A binder for this site has to satisfy opposite charges while covering the greasy surface between them. The target, a bacterial DUF4258 domain-containing protein, presents a helix bearing arginines, a histidine and a glutamate, strands with aliphatic and aromatic side chains, and a loop where acidic residues sit beside a tyrosine.

Target sequence: MLCHDDTIRMTQHMALRCRERRIRYNDIKNAIITGEIIENYPDDYPQPSCLVLGDTLNGMPIHVVAGVSDEALWLITAYYPDRDMWEADLKTRKEH

Starting minibinder, 79 residues: NDDVELLLYEDIGIFIIIVFRYKGKDFAAIYEDIDKELFIYPIVNGIEFVEPPLAKMYFSKNEVEKSIDRIKEEVRKLV

Structure prediction before any mutation:
């Protein structure tokens, strides 16, 4: 996983959503560095992407969606996962 | 073809991405159910989401695919 600041790219969509959801860049970095990939989307456009479960610096769980290219990790969106959509482990989608 | 062309519709559960072409320009729409918001971005040099969004629309998730014609109408206004 690319963890260097100059290899991480913020999209405008990510910037917008992080502002609205009050998620800081350093929280995203911590989640990526210390978290785990819980889903892969190899057919995503324009490049493969993945869903990461990690924690903010204050210990709050978050989900980060990132696209992966040869040269960069593209931050697409991030959100605090909702127990209505996810099991208690925040890795398993609820069926319904 | 003089109309908005749908190039891609992909629902991966946590978001829906849609790619359009109109009058030689490409656009990417992204929908997230958390906020029930769809944003339309230009695709510039094959890269989406690096420019500010051009439009915002509101849908429930089950409305998005049924509302492609409404989204195309919004795309027509951007050219």
């Amino acid at each position: 996983m690319l963890c260097h600041d100059d290899t991480i790219r913020m999209t405008q969509h990510m910037a917008l959503r992080c502002r609205e959801r009050r998620i800081r860049y350093n929280d995203i970095k911590n989640a990526i560095i210390t978290g785990e990939i819980i889903e892969n989307y190899p057919d995503d456009y324009p490049q493969p992407s993945c869903l990461v479960l990690g924690d903010t610096l204050n210990g709050m769980p978050i989900h980060v969606v990132a696209g992966v290219s040869d040269e960069a990790l593209w931050l697409i969106t991030a959100y605090y996962p909702d127990r209505d959509m996810w099991e208690a482990d925040l890795k398993t989608r609820k069926e319904h | 073809n003089d109309d908005v062309e749908l190039l891609l519709y992909e629902d991966i559960g946590i978001f829906i991405i849609i790619v359009f072409r109109y009058k030689g320009k490409d656009f990417a729409a992204i929908y997230e159910d958390i906020d029930k918001e769809l944003f339309i971005y230009p695709i510039v040099n094959g890269i989406e989401f690096v420019e500010p969004p051009l439009a915002k629309m509101y849908f429930s998730k089950n409305e998005v695919e049924k509302s492609i014609d409404r989204i195309k109408e919004e795309v027509r206004k951007l050219v």

All structures and binding effects described here are computed predictions, and none is a laboratory measurement.

At the start, the binder's Glu32, Asp35 and Glu37 face the target helix that carries His13, Arg17 and Arg21. The binder's Ile12 and Ile14 rest on target Tyr41, its first strand runs past target Asp44 and Tyr45, and its Phe49 pairs backbone to backbone with target Gln12. Each mutant is made from the incumbent, the best design so far, and judged against it. Every change is to the binder.

In the Ile17→Gly mutant, the predicted bond with the target is weaker than in the incumbent. Ile17, on the binder's second strand, only grazes target Asp44, yet the mutant has no reliable bound position. So slight a contact hardly explains the loss. Glycine is a poor strand former and may loosen the binder's own sheet.

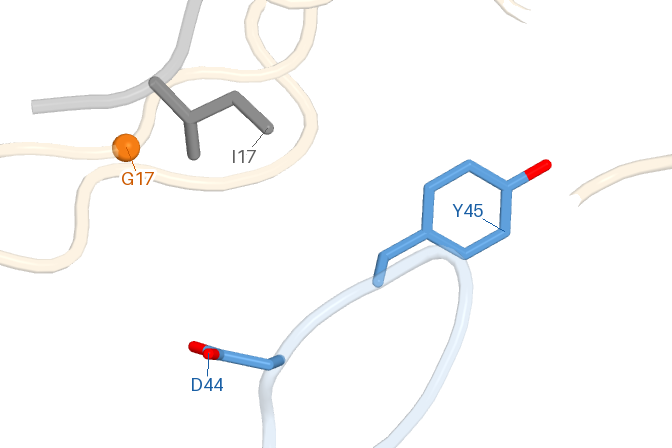
Ile17→Gly beside target Asp44 and Tyr45, with the old side chain in gray, the new residue in orange and the target's residues in blue. Each close-up shows one of several predicted models, with close polar atoms joined by dashes; the discussion ignores those that don't recur across predictions.

The binder with Ile14→Met is a far weaker predicted hit than the incumbent. Ile14 lies in a loop against target Tyr41, and with methionine there the complex cannot be modelled with confidence. Both residues are hydrophobic, which suggests that the compact, branched shape of isoleucine matters.

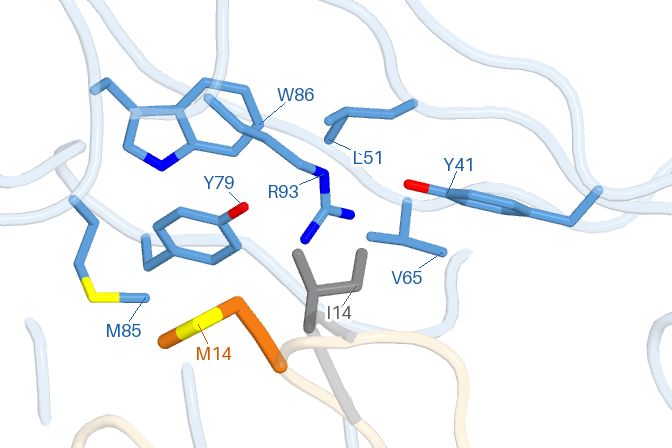
Ile14→Met, laid onto the earlier design's pose, among target Tyr41, Val65, Tyr79 and Met85.

Glu32→Asp is likely a large setback. From the third strand, Glu32 hydrogen-bonds to target His13 and Thr77 and forms salt bridges with target Arg17 and Arg21. The mutant finds no convincing placement. Aspartate keeps the charge but is one methylene shorter, probably too short to reach these partners together.

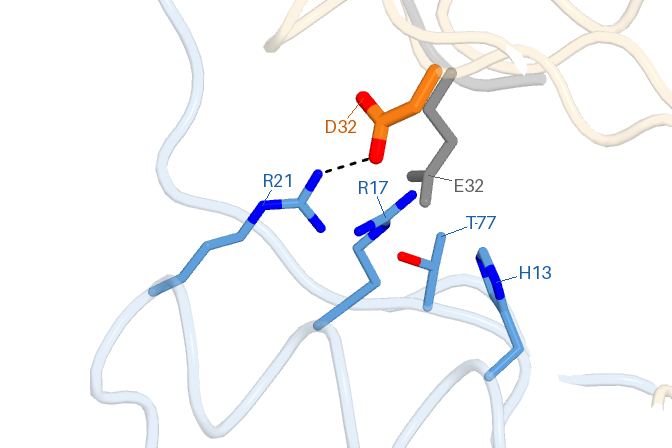
Glu32→Asp with target His13, Arg17, Arg21 and Thr77.

Here Pro52→Thr keeps predicted binding about steady. Either residue at this loop position just brushes target Gln12. The binder's Phe49 gains a backbone hydrogen bond with target His13, but no clear advantage follows, and Pro52 stays.

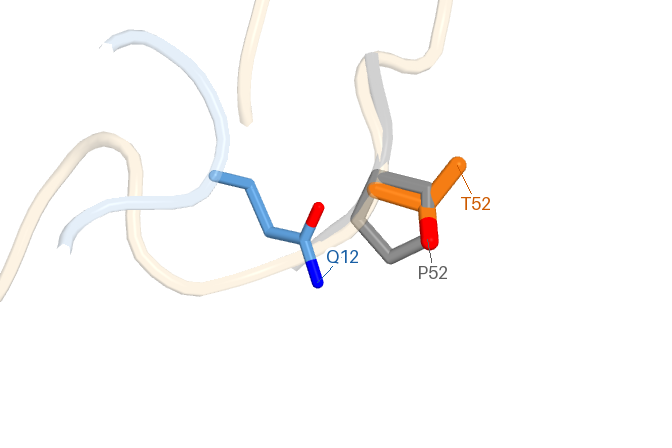
Pro52→Thr next to target Gln12.

In the mutant combining Phe39→Tyr and Val50→Thr, the modelled bond with the target is far weaker than in the incumbent. Phe39, on the fourth strand, lies against target Leu16 and Arg17, while the loop residue Val50 meets target Trp74. Both changes bring a hydroxyl into a packing contact, where shedding water may be costly. The mutant's placement is uncertain, and neither change can be blamed separately.

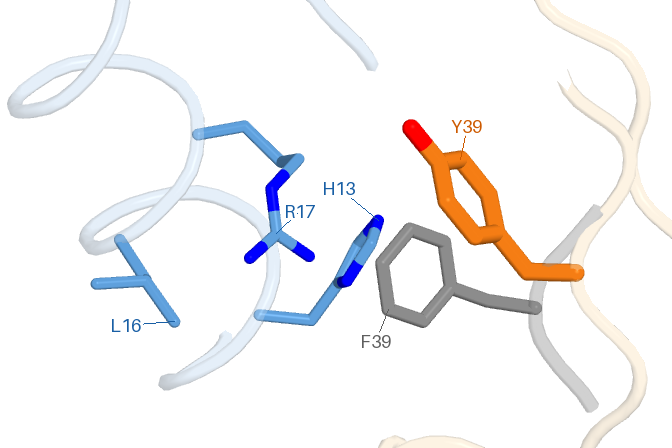
Phe39→Tyr with target His13, Leu16 and Arg17.

The binder with Glu10→Arg and Ile34→Arg is a weaker computed hit than the incumbent. Glu10, on the first strand, sits near the like-charged target Asp44, and the loop residue Ile34 leans on target Tyr79. Removing a repulsion would ordinarily help, but the pair yields no trustworthy complex, so the contacts do not explain the loss or assign it to either change.

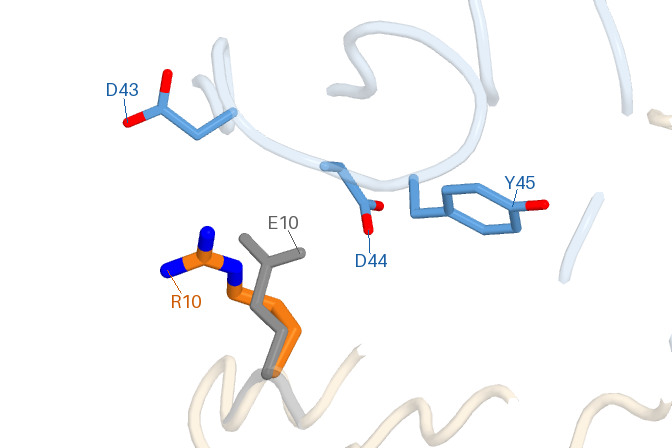
Glu10→Arg, laid onto the earlier design's pose, near target Asp43, Asp44 and Tyr45.

Glu37→Pro together with Val50→Arg is likely a severe setback. In the incumbent, Glu37 on the fourth strand pairs with target Arg17, and Val50 sits against target Trp74. No dependable binding mode emerges for the mutant. Proline removes the charge and a backbone hydrogen-bond donor, while arginine puts a long, charged chain in place of a small nonpolar one. Either could be responsible.

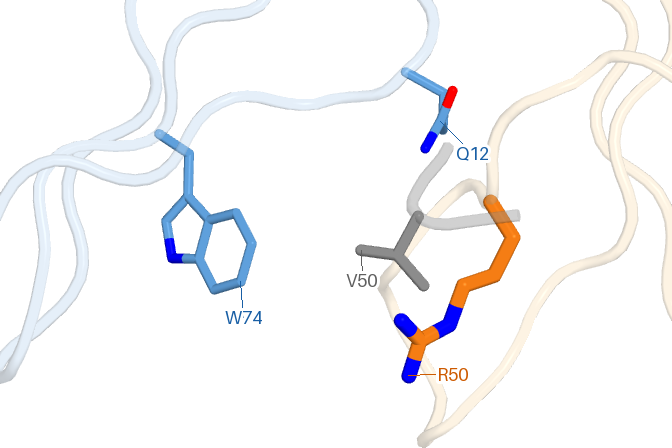
Val50→Arg, laid onto the earlier design's pose, with target Gln12 and Trp74.

Here Ile12→Phe with Tyr41→Leu sharply lowers predicted binding. The loop residue Ile12 contacts target Tyr41 and hydrogen-bonds through its backbone to target Arg93. The binder's own Tyr41 lies against target His13 and hydrogen-bonds to it. Leucine cannot make that bond, and phenylalanine may crowd the loop, but the changes come together and give no reliable structure to inspect.

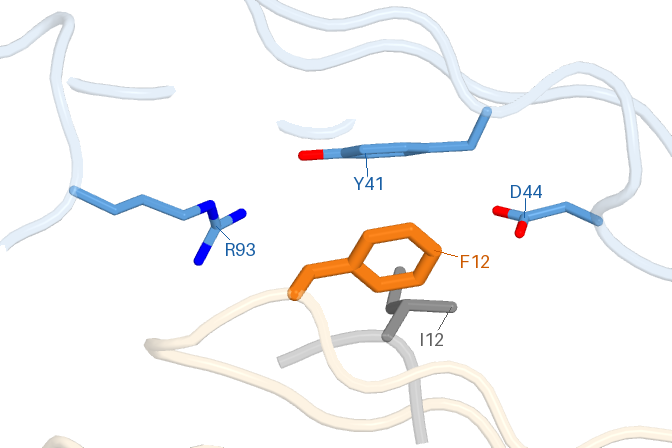
Ile12→Phe with target Tyr41, Asp44 and Arg93.

In the Ile34→Arg mutant, the predicted bond with the target is about as strong as in the incumbent. Arginine preserves the packing against target Tyr79, adds a salt bridge with target Asp82 and hydrogen-bonds to the backbone of target Tyr80. It also approaches the positive target Arg21, which may cancel those gains. Ile34 is retained.

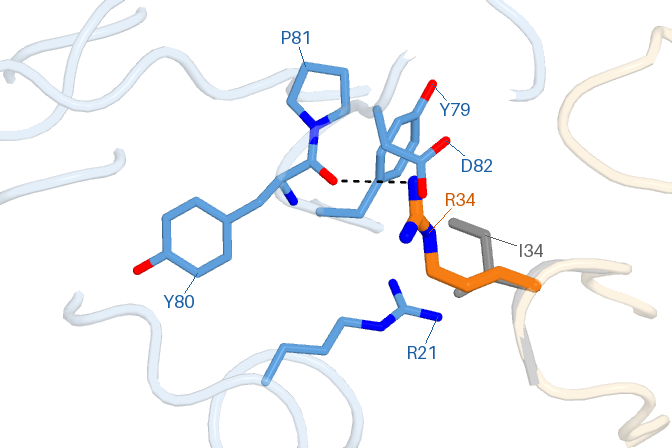
Ile34→Arg among target Arg21, Tyr79, Tyr80 and Asp82.

The binder with Ile43→Thr is a much weaker predicted hit than the incumbent. Ile43, in a loop, makes only glancing contact with target Tyr45, yet the mutant cannot be placed with any assurance. The contacts leave the size of this loss unexplained, although a smaller, more polar side chain might support the loop less well.

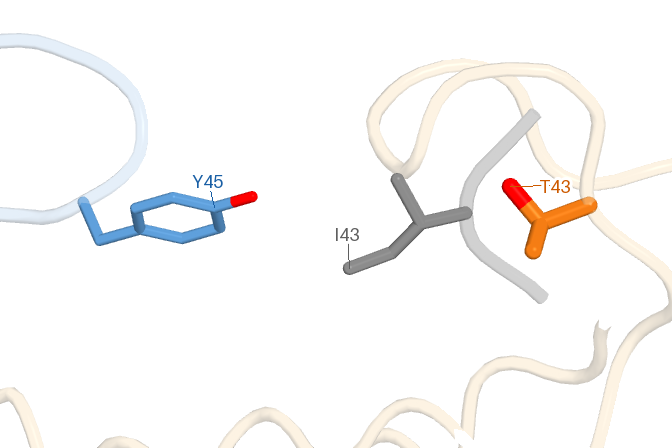
Ile43→Thr beside target Tyr45.

Phe39→Leu together with Pro52→Ala is likely an improvement. Where Phe39 presses on target Leu16 and Arg17, leucine only skims those residues and target His13. Ala52, like the proline, scarcely reaches target Gln12. No stronger contact accounts for the gain. Less bulk against the helix or a more flexible loop could help, but neither change is isolated. Both pass into the new incumbent.

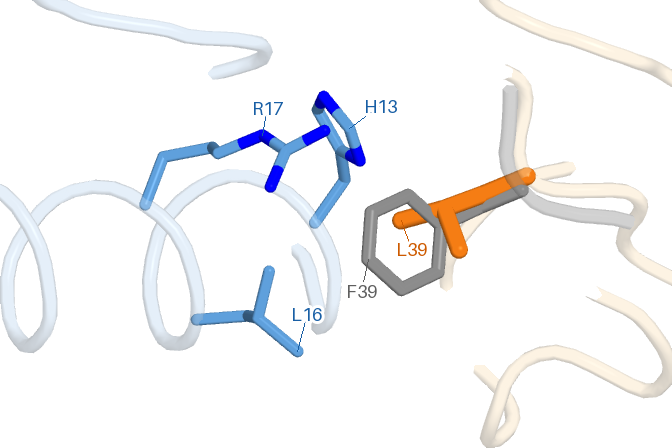
Phe39→Leu with target His13, Leu16 and Arg17.

Here Ile43→Leu leaves computed binding roughly unchanged. In this incumbent Ile43 rests against target Tyr45, and leucine does the same. The binder's Glu10 is no longer close to target Asp44, without evident benefit. Taken with the threonine result, this suggests that position 43 needs nonpolar bulk more than a particular branching. Ile43 stays.

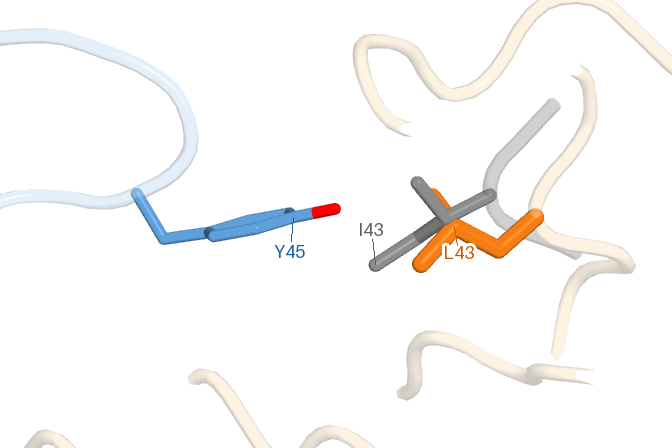
Ile43→Leu beside target Tyr45.

In the Glu32→Tyr mutant, the expected bond with the target is far weaker than in the incumbent. The change removes the carboxylate that links target His13, Thr77, Arg17 and Arg21, and no credible bound arrangement results. A bulky, neutral ring seems a poor substitute in this polar, positively charged spot.

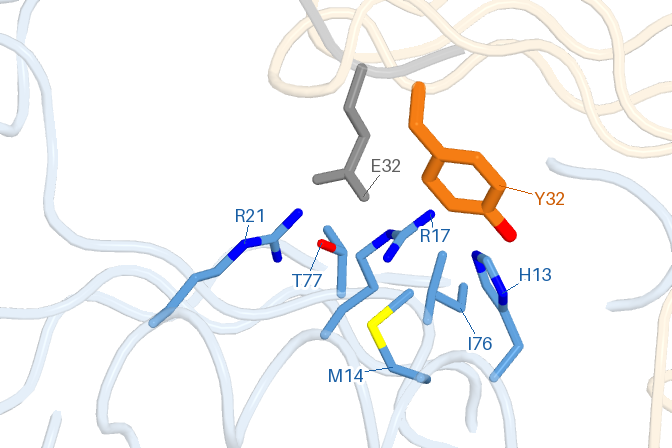
Glu32→Tyr with target His13, Arg17, Arg21 and Thr77.

The binder with Asp35→Tyr is a weaker modelled hit than the incumbent. From its loop, Asp35 forms salt bridges with target Arg17 and Arg21, though it also lies near target Glu20. Tyrosine instead packs against those arginines and target Tyr79, and hydrogen-bonds to the backbone of target Ala78. Among other shifts, the binder's Glu32 loses its bridge to target Arg21, and its Ile12 loses the backbone bond to target Arg93. The added packing apparently does not repay the lost polar contacts.

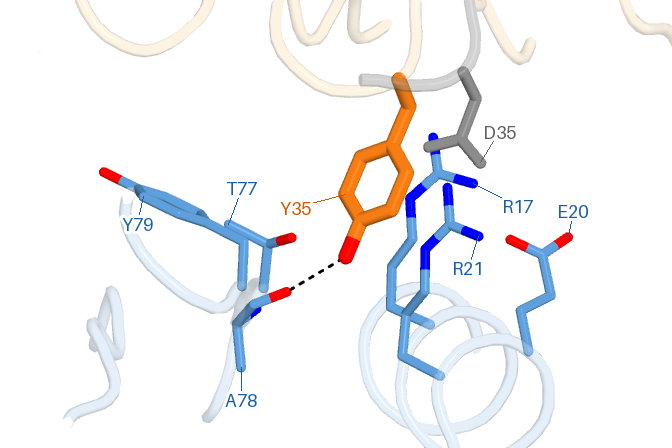
Asp35→Tyr among target Arg17, Glu20, Arg21, Ala78 and Tyr79.

Ile12→Met is likely a wash. Methionine keeps the contact with target Tyr41 and the backbone bond to target Arg93, and also reaches target Asp44. The binder's Glu10 merely trades one acidic neighbor, target Asp44, for another, Asp43. Position 12 appears to tolerate a flexible aliphatic chain, but the incumbent keeps isoleucine.

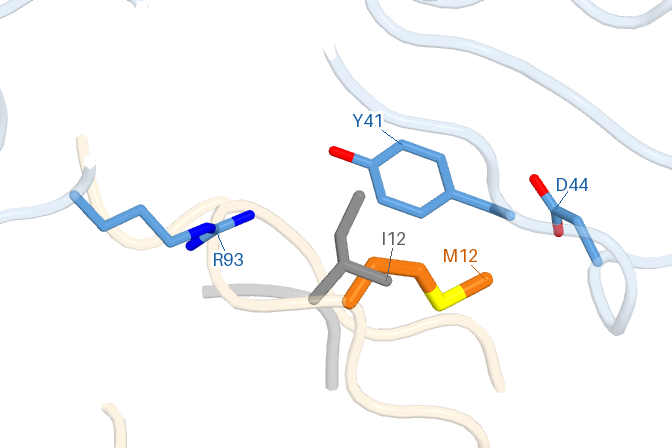
Ile12→Met with target Tyr41, Asp44 and Arg93.

Here Glu51→Asn holds predicted binding about level. This loop residue is at the fringe of target Gln12 in either form, so its charge probably matters little. The binder's Ile14 slips off target Tyr79 at no clear cost. The change is not carried forward.

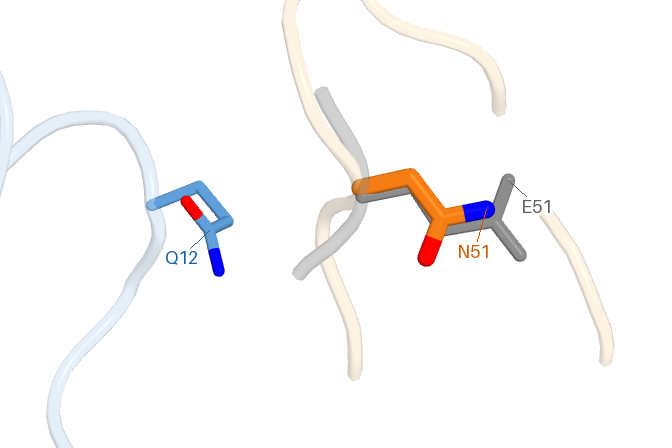
Glu51→Asn next to target Gln12.

In the Glu10→Arg mutant, the predicted bond with the target is far stronger than in the incumbent. Glutamate holds a negative charge near target Asp44, whereas arginine forms a salt bridge with it and packs against both it and target Tyr41. Turning repulsion into attraction plausibly drives the gain, even though the binder's Glu32 loses its bridge to target Arg17 in this model. Arg10 joins the incumbent.

The same change loses ground when paired with Ile34→Arg, which is neutral alone. That pair also lacks Leu39 and Ala52, so the benefit of Arg10 seems to depend on the rest of the binder.

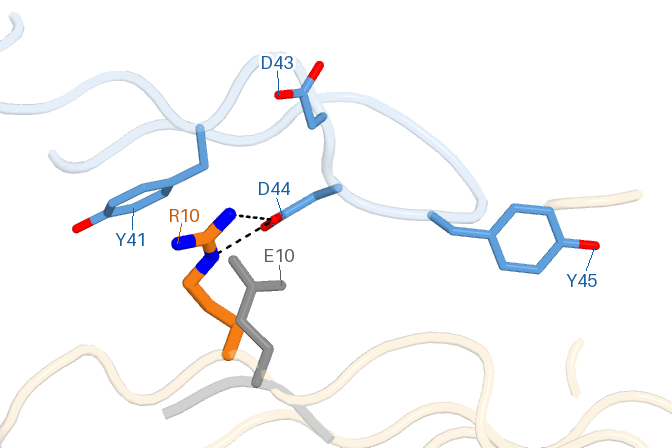
Glu10→Arg with target Tyr41, Asp43, Asp44 and Tyr45.

The binder with Phe15→Val is a stronger predicted hit than the incumbent. On the second strand, Phe15 touches target Val65 and Tyr79, while valine sits against target Thr77 and Tyr79. The binder's Ile12 now reaches target Leu51 and Val65, and the backbone bond to target Arg93 passes from Ile12 to its neighbor Asp11. The smaller, strand-favoring residue may let the adjacent loop settle onto the target's sheet. Val15 is kept.

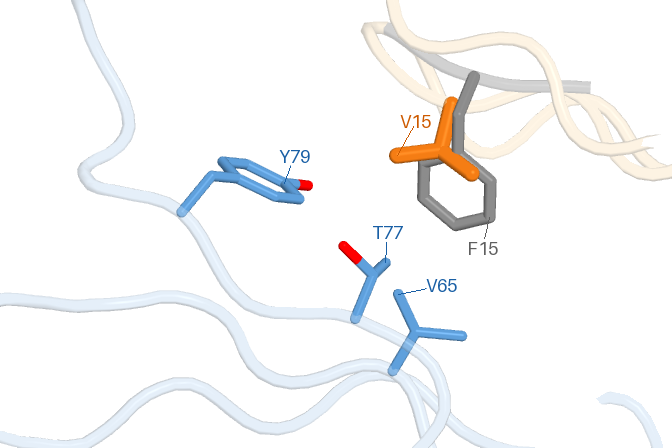
Phe15→Val with target Val65, Thr77 and Tyr79.

Glu32→Tyr, now alongside Arg10 and Val15, is likely a major setback. In this incumbent Glu32 again bridges target Arg17 as well as Arg21, and hydrogen-bonds to target His13 and Thr77. Tyrosine gives up those bonds and simply lies against target His13 and Met14. The binder's Ile14 and Val15 also lose contact with target Met85 and Tyr79, respectively. Gains elsewhere apparently do not make the glutamate dispensable, and it stays.

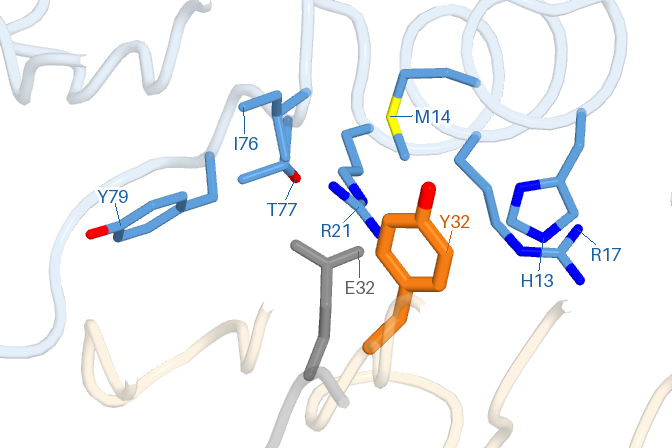
Glu32→Tyr among target His13, Met14, Arg17, Arg21, Thr77 and Tyr79.

The best design overall carries Glu10→Arg, Phe15→Val, Phe39→Leu and Pro52→Ala. It is predicted to bind far better than the start, and its interface is modelled with confidence.

Final sequence: NDDVELLLYRDIGIVIIIVFRYKGKDFAAIYEDIDKELLIYPIVNGIEFVEAPLAKMYFSKNEVEKSIDRIKEEVRKLV

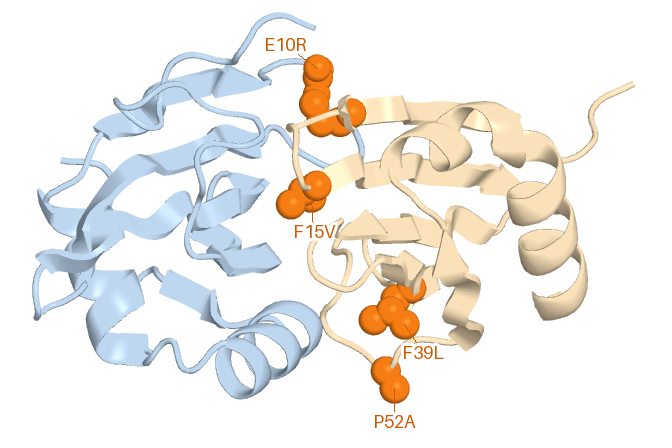
The whole final complex, with the target in pale blue, the binder in pale orange and the side chains that differ from the start as orange spheres.

The predictions favor a binder that matches each charged patch of this target locally. Facing target Arg17 and Arg21, that means glutamate at binder position 32, long enough to bond with target His13 and Thr77 as well, supported by the binder's Asp35 and Glu37. Facing target Asp44, it means arginine at position 10, at least in a binder that has Ile34, Leu39 and Ala52.

Between those patches, the models favor branched aliphatic residues, with the binder's Ile12, Ile14 and Val15 covering the surface around target Tyr41, Val65 and Tyr79, and isoleucine or leucine at binder position 43. Leu39 and Ala52 are supported only as a pair. The binder's Tyr41 on target His13, Phe49 along the backbone of target Gln12 and His13, and Val50 on target Trp74 complete the modelled interface, though none is tested alone.

The predictions argue against shortening Glu32, exchanging the acids at binder positions 32 or 35 for tyrosine, and placing methionine at 14, glycine at 17 or threonine at 43. They also caution against judging a change by its contacts alone: a side chain that hardly meets the target can be costly to replace, and one that adds packing can lose ground when it gives up a well-placed charge.